# Side-chain preferences of a minibinder against YtxJ

A leucine in a surface loop marks the binding site on YtxJ, a bacillithiol system redox-active protein from Saprospirales. It sits between a helix bearing exposed nonpolar side chains and a cluster of acidic residues. The binder is a 77-residue, three-helix protein. All structures here are computed, as is every verdict on whether a change helps, harms or leaves binding alone; nothing is measured.

Target sequence, possibly a single domain: MAIQWKPLENLDQIEQIKLRSREIPVLIYKHSNRCHICSITQFRLEDDWAFGANELEAYYLDVIAHRPVSLEVANTFQVHHESPQVLLIMDGECVYDASHLDIQFQELKEEYLAARA

Starting binder: QNPLERIFRFGEGGLELFEILMRLFRRGSRRFREAIERVRRDPSAETRRELRRAARRLQTVIEVLAEFFRAYRRALQ

Initially, the binder's helices 1 and 2 cover the target's H36, I37, S39, I40 and F43, while binder L24, V61 and V64 gather around that leucine, target L101. Arginines on helix 3 face the target's D102, E107, E110 and E111. Each trial makes changes to the binder and is compared with the parent, the best design up to that point.

## Helix 3 and the edge around Q104

Trial 1, N2→E + E12→W + R56→A, scores far below the starting design. Alanine cannot keep R56's salt bridge to target E110 and only grazes Q104, while positions 2 and 12 give up faint contacts with target F43 and H36. Binder R53 picks up E110 and R27 pairs with target D102, but L17 and V64 lose some packing. The new charge pairs apparently do not make up for the losses.

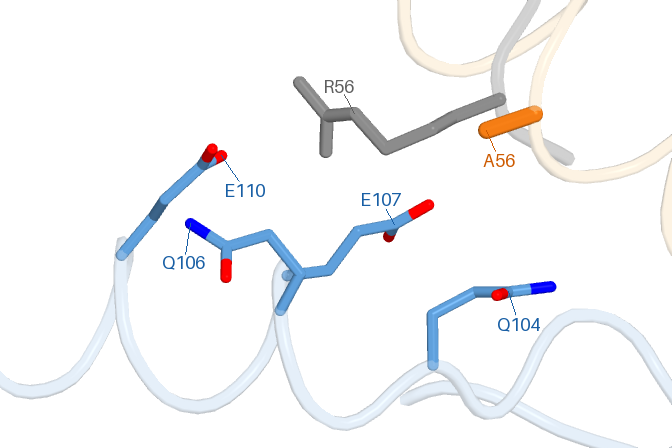
R56→A near target Q104, E107 and E110, with the old side chain gray, the new one orange and target residues blue. Dashes in these pictures mark polar contacts in a single prediction; the text goes by what most predictions agree on, which may be fewer bonds.

Trial 2, I7→L + R53→E + T60→I, is predicted to weaken binding greatly. The binder adopts another pose: residue 7 moves from target H36 to L101, and residue 60 trades a hydrogen bond to target Q104 for packing against F43. Residue 53, formerly against target E107 and paired with E111, loses steady contact. Repulsion between the new glutamate and those acids may contribute.

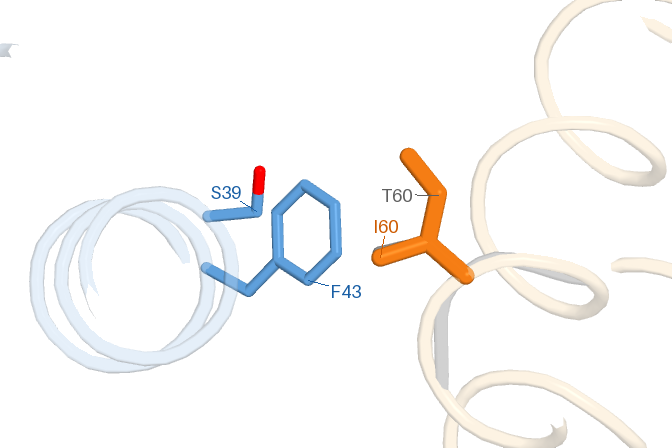
T60→I with target S39 and F43, the old binder superposed on the new pose.

In trial 3, I20→T + T60→A + F68→Y is predicted to strengthen binding. Binder T20 rests against target I37 as the isoleucine did, and A60 packs against target Q104 in place of the threonine's hydrogen bond. Residue 68 has no lasting target contact in either form. Smaller side chains may let the surfaces settle together, although no single change can be credited. This design becomes the parent.

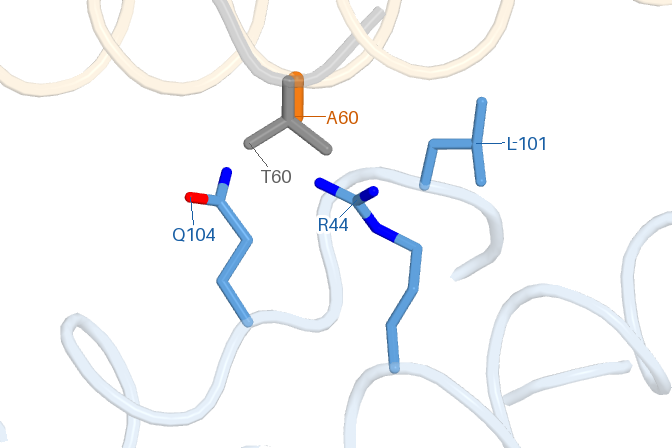
T60→A beside target R44, L101 and Q104.

## The binder's loops and periphery

Trial 4 introduces N2→T + G14→V + Y72→A and scores above the parent. Where asparagine only brushed target F43, binder T2 packs against it, plausibly through its methyl group. Binder R56 also gains a backbone hydrogen bond with target Q104. Positions 14 and 72 make no steady contact, so any contribution is presumably indirect, perhaps through the fold. All three changes are carried forward.

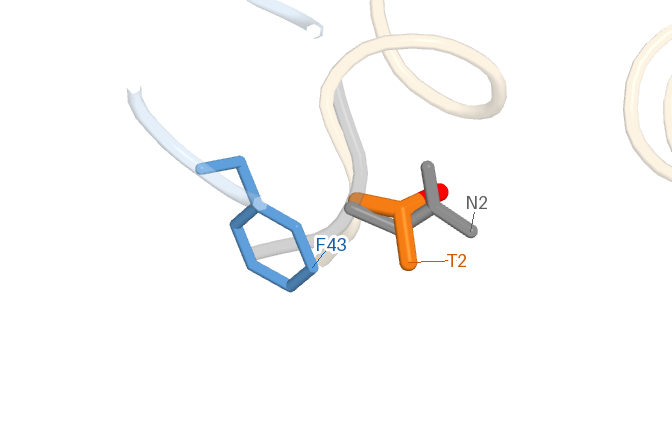
N2→T next to target F43.

With E12→K + L51→A + A71→V, trial 5 leaves predicted binding essentially unchanged. Binder residue 12 keeps its backbone hydrogen bond with target H36 despite the charge reversal, as suits an interaction involving the main chain. Residues 51 and 71 stay clear of the target. The parent is retained.

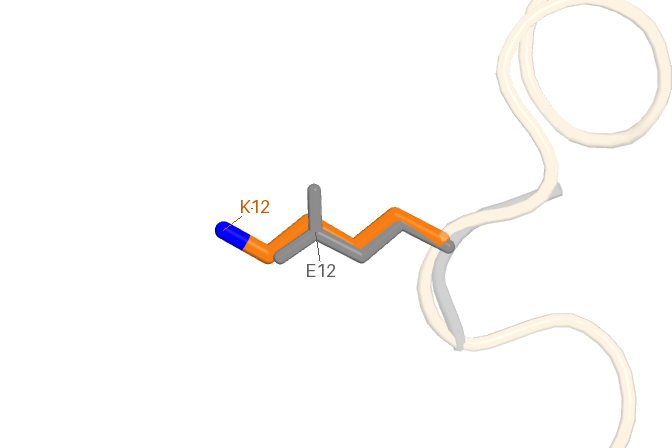
E12→K, with no target residue near enough to be drawn.

## The acidic cluster around D102 and E107

Trial 6, L17→I + R56→N + R57→P, sharply diminishes predicted binding. No reliable pose emerges, so only the parent's contacts can guide interpretation. There, binder R57 forms salt bridges with target D102 and E107, R56 pairs with E110, and L17 lies across H36, I37 and I40. Both positive charges are removed, and proline probably distorts helix 3 as well.

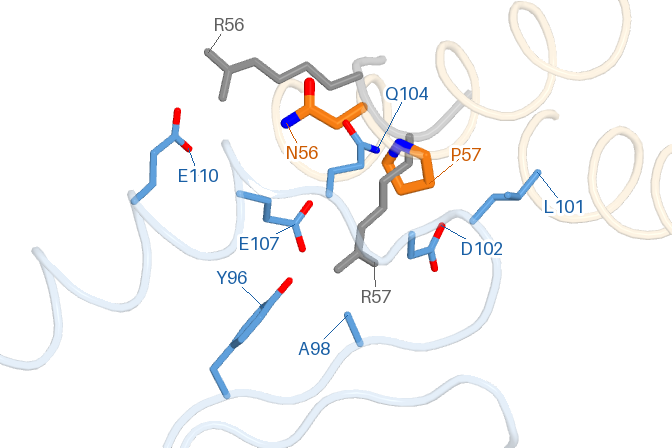
R57→P and R56→N near target D102, Q104, E107 and E110, the variant superposed on the parent's pose.

G13→S + R53→K + R57→S, in trial 7, also scores far below the parent. Its placement on the target is uncertain. Serine is too short and lacks the charge to replace binder R57 between target D102 and E107. Lysine keeps the charge at 53 but lacks arginine's broad guanidinium group, and G13 only skims target H36. The loss at 57 is a likely cause even without a proline.

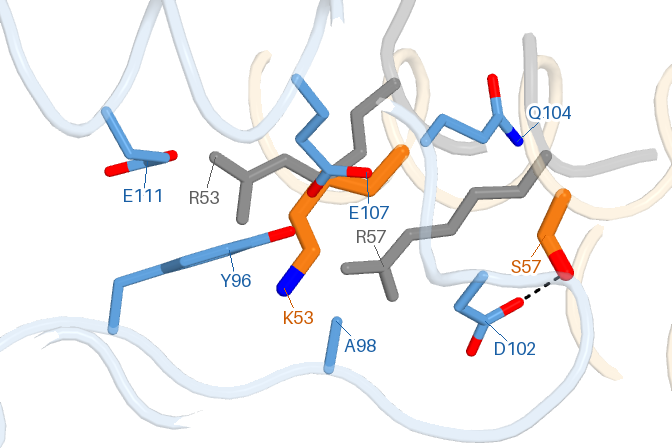
R57→S and R53→K facing target D102, E107 and E111.

## The nonpolar surface and its charged borders

For trial 8, L4→R + L21→A + L24→T, the prediction is much weaker binding. In the parent, these binder leucines cover target I40, I37 and the H100–L101 pair, respectively. The variant, which cannot be placed reliably, brings a charge to the first site and shortens the other two side chains. It probably buries much less nonpolar surface.

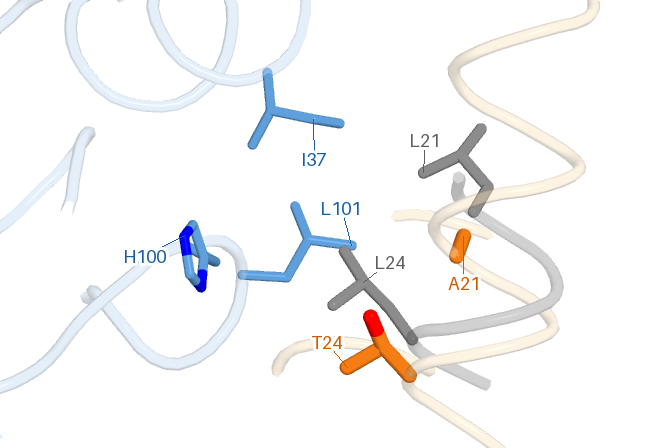
L24→T and L21→A beside target I37, H100 and L101.

Trial 9 combines L24→M + R53→E + R56→Y and falls far below the parent. No convincing complex is modelled. Methionine could plausibly still cover target H100 and L101, but glutamate and tyrosine cannot reproduce the binder's salt bridges to target E111 and E110. Those losses offer the simpler explanation and leave methionine's own effect unresolved.

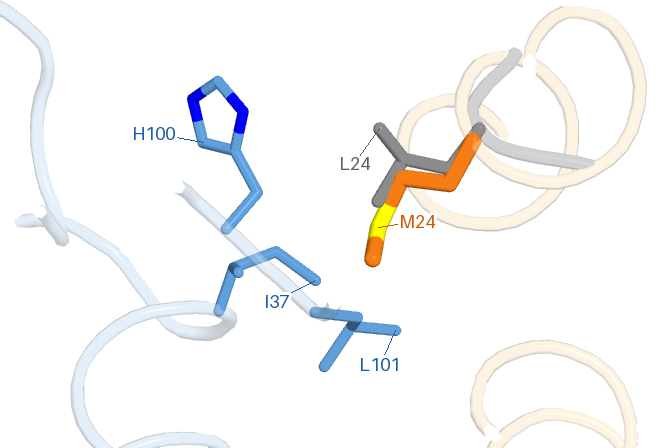
L24→M near target I37, H100 and L101, the variant overlaid on the parent's pose.

In trial 10, L17→E + R53→Y + E63→I is expected to diminish binding severely. The binder finds no well-defined position. A carboxylate replaces the leucine lying on target H36, I37 and I40, where burying a charge would be costly. The other changes remove the partners of target E111 and R44, so packing and charge pairing probably suffer together.

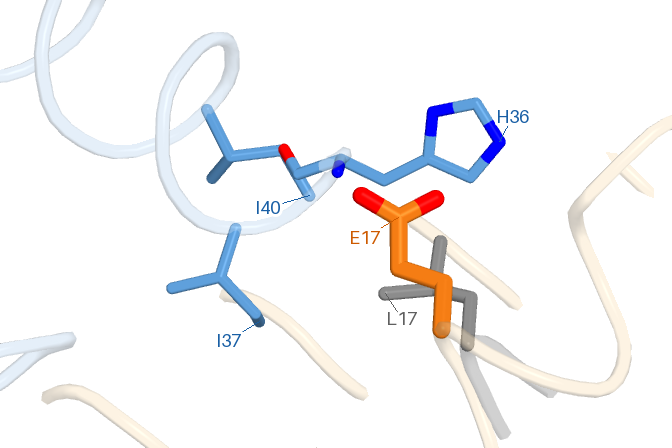
L17→E by target H36, I37 and I40, the variant superposed on the parent's pose.

Trial 11, I7→L + L17→A + L21→E, scores far below the parent. The pose is unresolved, although every salt-bridging residue is retained. Binder residue 7 changes shape beside target H36, A17 offers little to cover I37 and I40, and E21 puts an acid where leucine met I37. Charge pairing alone seems unable to hold the binder in place.

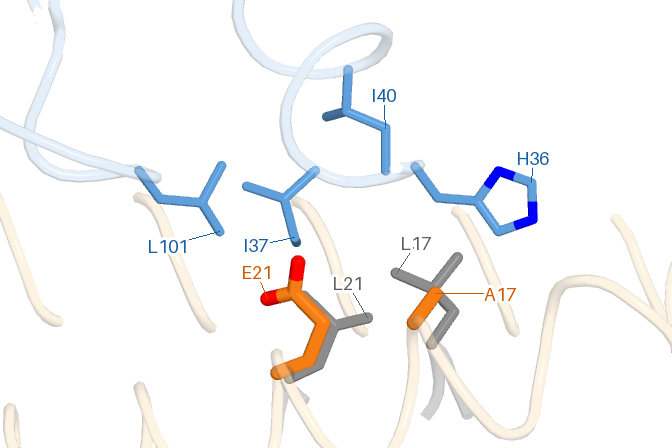
L17→A and L21→E with target H36, I37, I40 and L101, the variant overlaid on the parent's pose.

A large drop in predicted binding follows L4→V + G13→S + R57→N in trial 12. Again the binder cannot be positioned with confidence. Valine has less reach than binder L4 toward target I40, and asparagine, though polar, cannot form R57's salt bridges with target D102 and E107. G13→S accompanies the loss of R57 here too, so their effects cannot be separated.

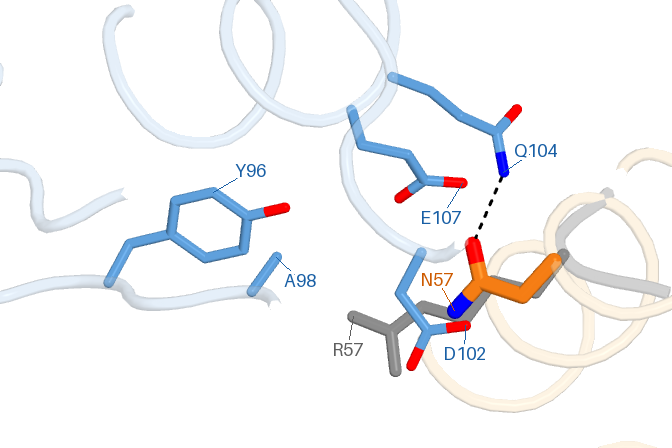
R57→N near target D102, Q104 and E107.

Trial 13 makes L4→F + I7→M + L21→Q and is predicted to weaken binding markedly. It yields no dependable pose. Binder residues 4 and 7, which meet target I40 and H36 in the parent, stay nonpolar but change shape, while glutamine brings an amide to target I37. Poor fit on helix 1, added polarity on helix 2, or both could be responsible.

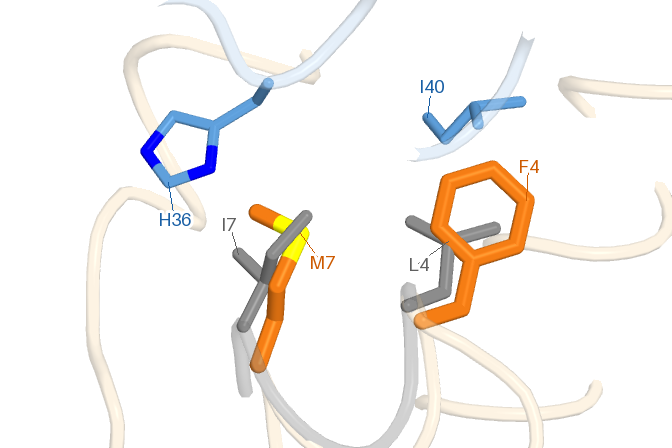
L4→F and I7→M beside target H36 and I40.

L21→R + R57→Y + E63→I puts trial 14 far below the parent. No trustworthy arrangement is found. Tyrosine offers bulk but no positive charge to target D102 and E107, and isoleucine cannot pair with target R44. The arginine added at binder position 21 is an unlikely substitute for R57, since that position faces the nonpolar target I37.

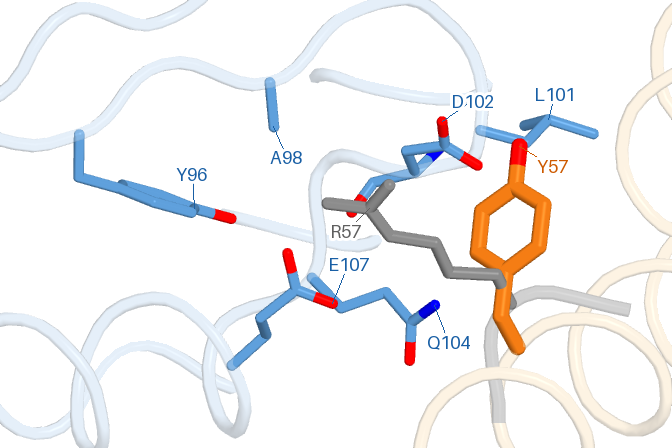
R57→Y near target L101, D102 and E107, the variant superposed on the parent's pose.

## The rim at H36, F43 and E110

Trial 15, G13→P + R31→E + R56→A, is predicted to diminish binding substantially. Binder A56 keeps the backbone hydrogen bond with target Q104 but loses the salt bridge to E110. E31 no longer pairs with target D102, though binder R27 steps in. P13 still only grazes target H36, but neighbouring E12 exchanges its backbone hydrogen bond for other contacts with that histidine, and L17 comes away from target I37 and I40. Proline may reshape the loop, adding a packing defect to the lost charges.

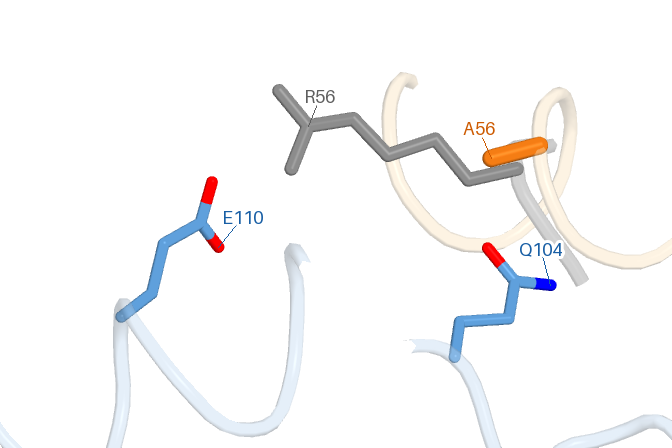
R56→A beside target Q104 and E110.

Trial 16, T2→N + E50→R + Y68→F, scores about level with the parent, which is kept. Binder residue 2 returns to brushing target F43, and R56 loses its backbone hydrogen bond with target Q104. Residues 50 and 68 make no steady contact. Since two earlier changes are reversed at no clear cost, T2 and Y68 probably do not account for the earlier gains by themselves.

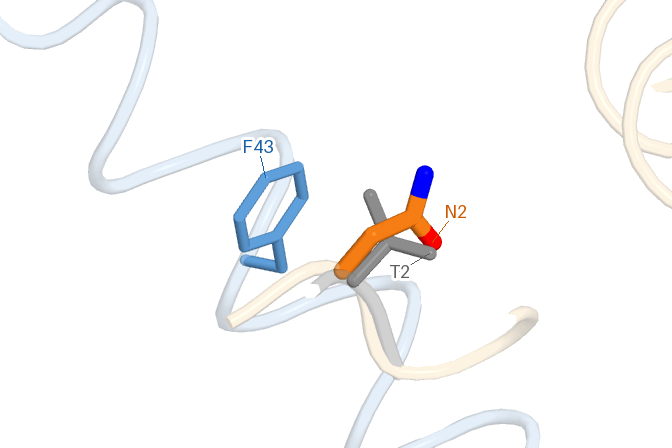
T2→N next to target F43.

In trial 17, P3→F + I7→Q + R56→N scores far below the parent. Binder P3 nestled against target S39, I40 and F43, whereas phenylalanine meets H36 and S39. Q7 replaces packing on target H36 with a hydrogen bond. N56 keeps the backbone bond with target Q104 but leaves E110 to binder R53. Binder L4 and L17 both lose target I40, and E12 loses its backbone bond with H36. Uncovering I40 plausibly costs more than the new polar contacts return.

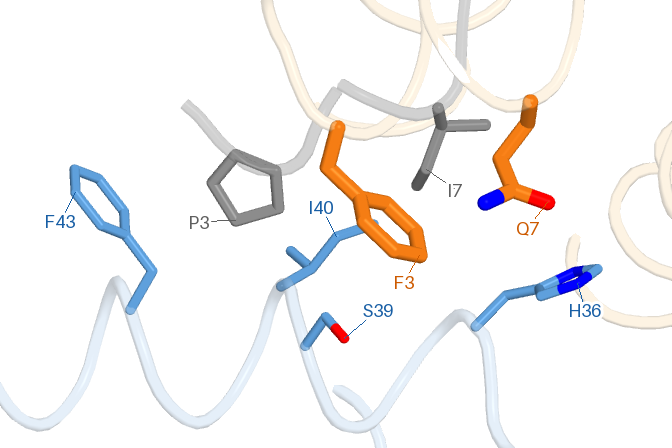
P3→F and I7→Q with target H36, S39, I40 and F43.

## What the target wants from a binder

The best design is that of trial 4, carrying N2→T + G14→V + I20→T + T60→A + F68→Y + Y72→A. It scores above the starting binder, and its interface is modelled with confidence.

Best binder: QTPLERIFRFGEGVLELFETLMRLFRRGSRRFREAIERVRRDPSAETRRELRRAARRLQAVIEVLAEYFRAARRALQ

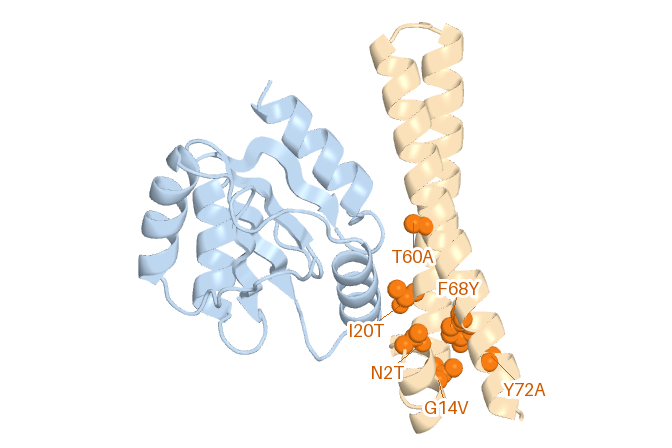
The whole final complex, with the target pale blue, the binder pale orange and side chains differing from the start as orange spheres.

Because changes always come in groups, individual preferences remain inferences. The predictions favor close nonpolar packing over the target's H36, I37, I40 and L101, supplied by binder P3, L4, I7, L17, L21 and L24. Binder V61 and V64 complete the cover of L101, though neither is varied. Designs that shorten or polarize the leucines all score much lower, and even nonpolar replacements appear only in weaker designs.

At the borders, the predictions favor complementary charge: binder R57 for target D102 and E107, R53 for E111, R56 for E110, R31 for D102, and E63 for R44. Every variant replacing one of these scores far lower. Smaller side chains are accommodated at binder positions 20 and 60, and positions 2, 12, 50, 51, 68 and 71 tolerate some variation. The changes to avoid are those that uncover target I40, set polar or charged groups against I37 in place of the leucines, strip arginines from the acidic cluster, or put proline into helix 3.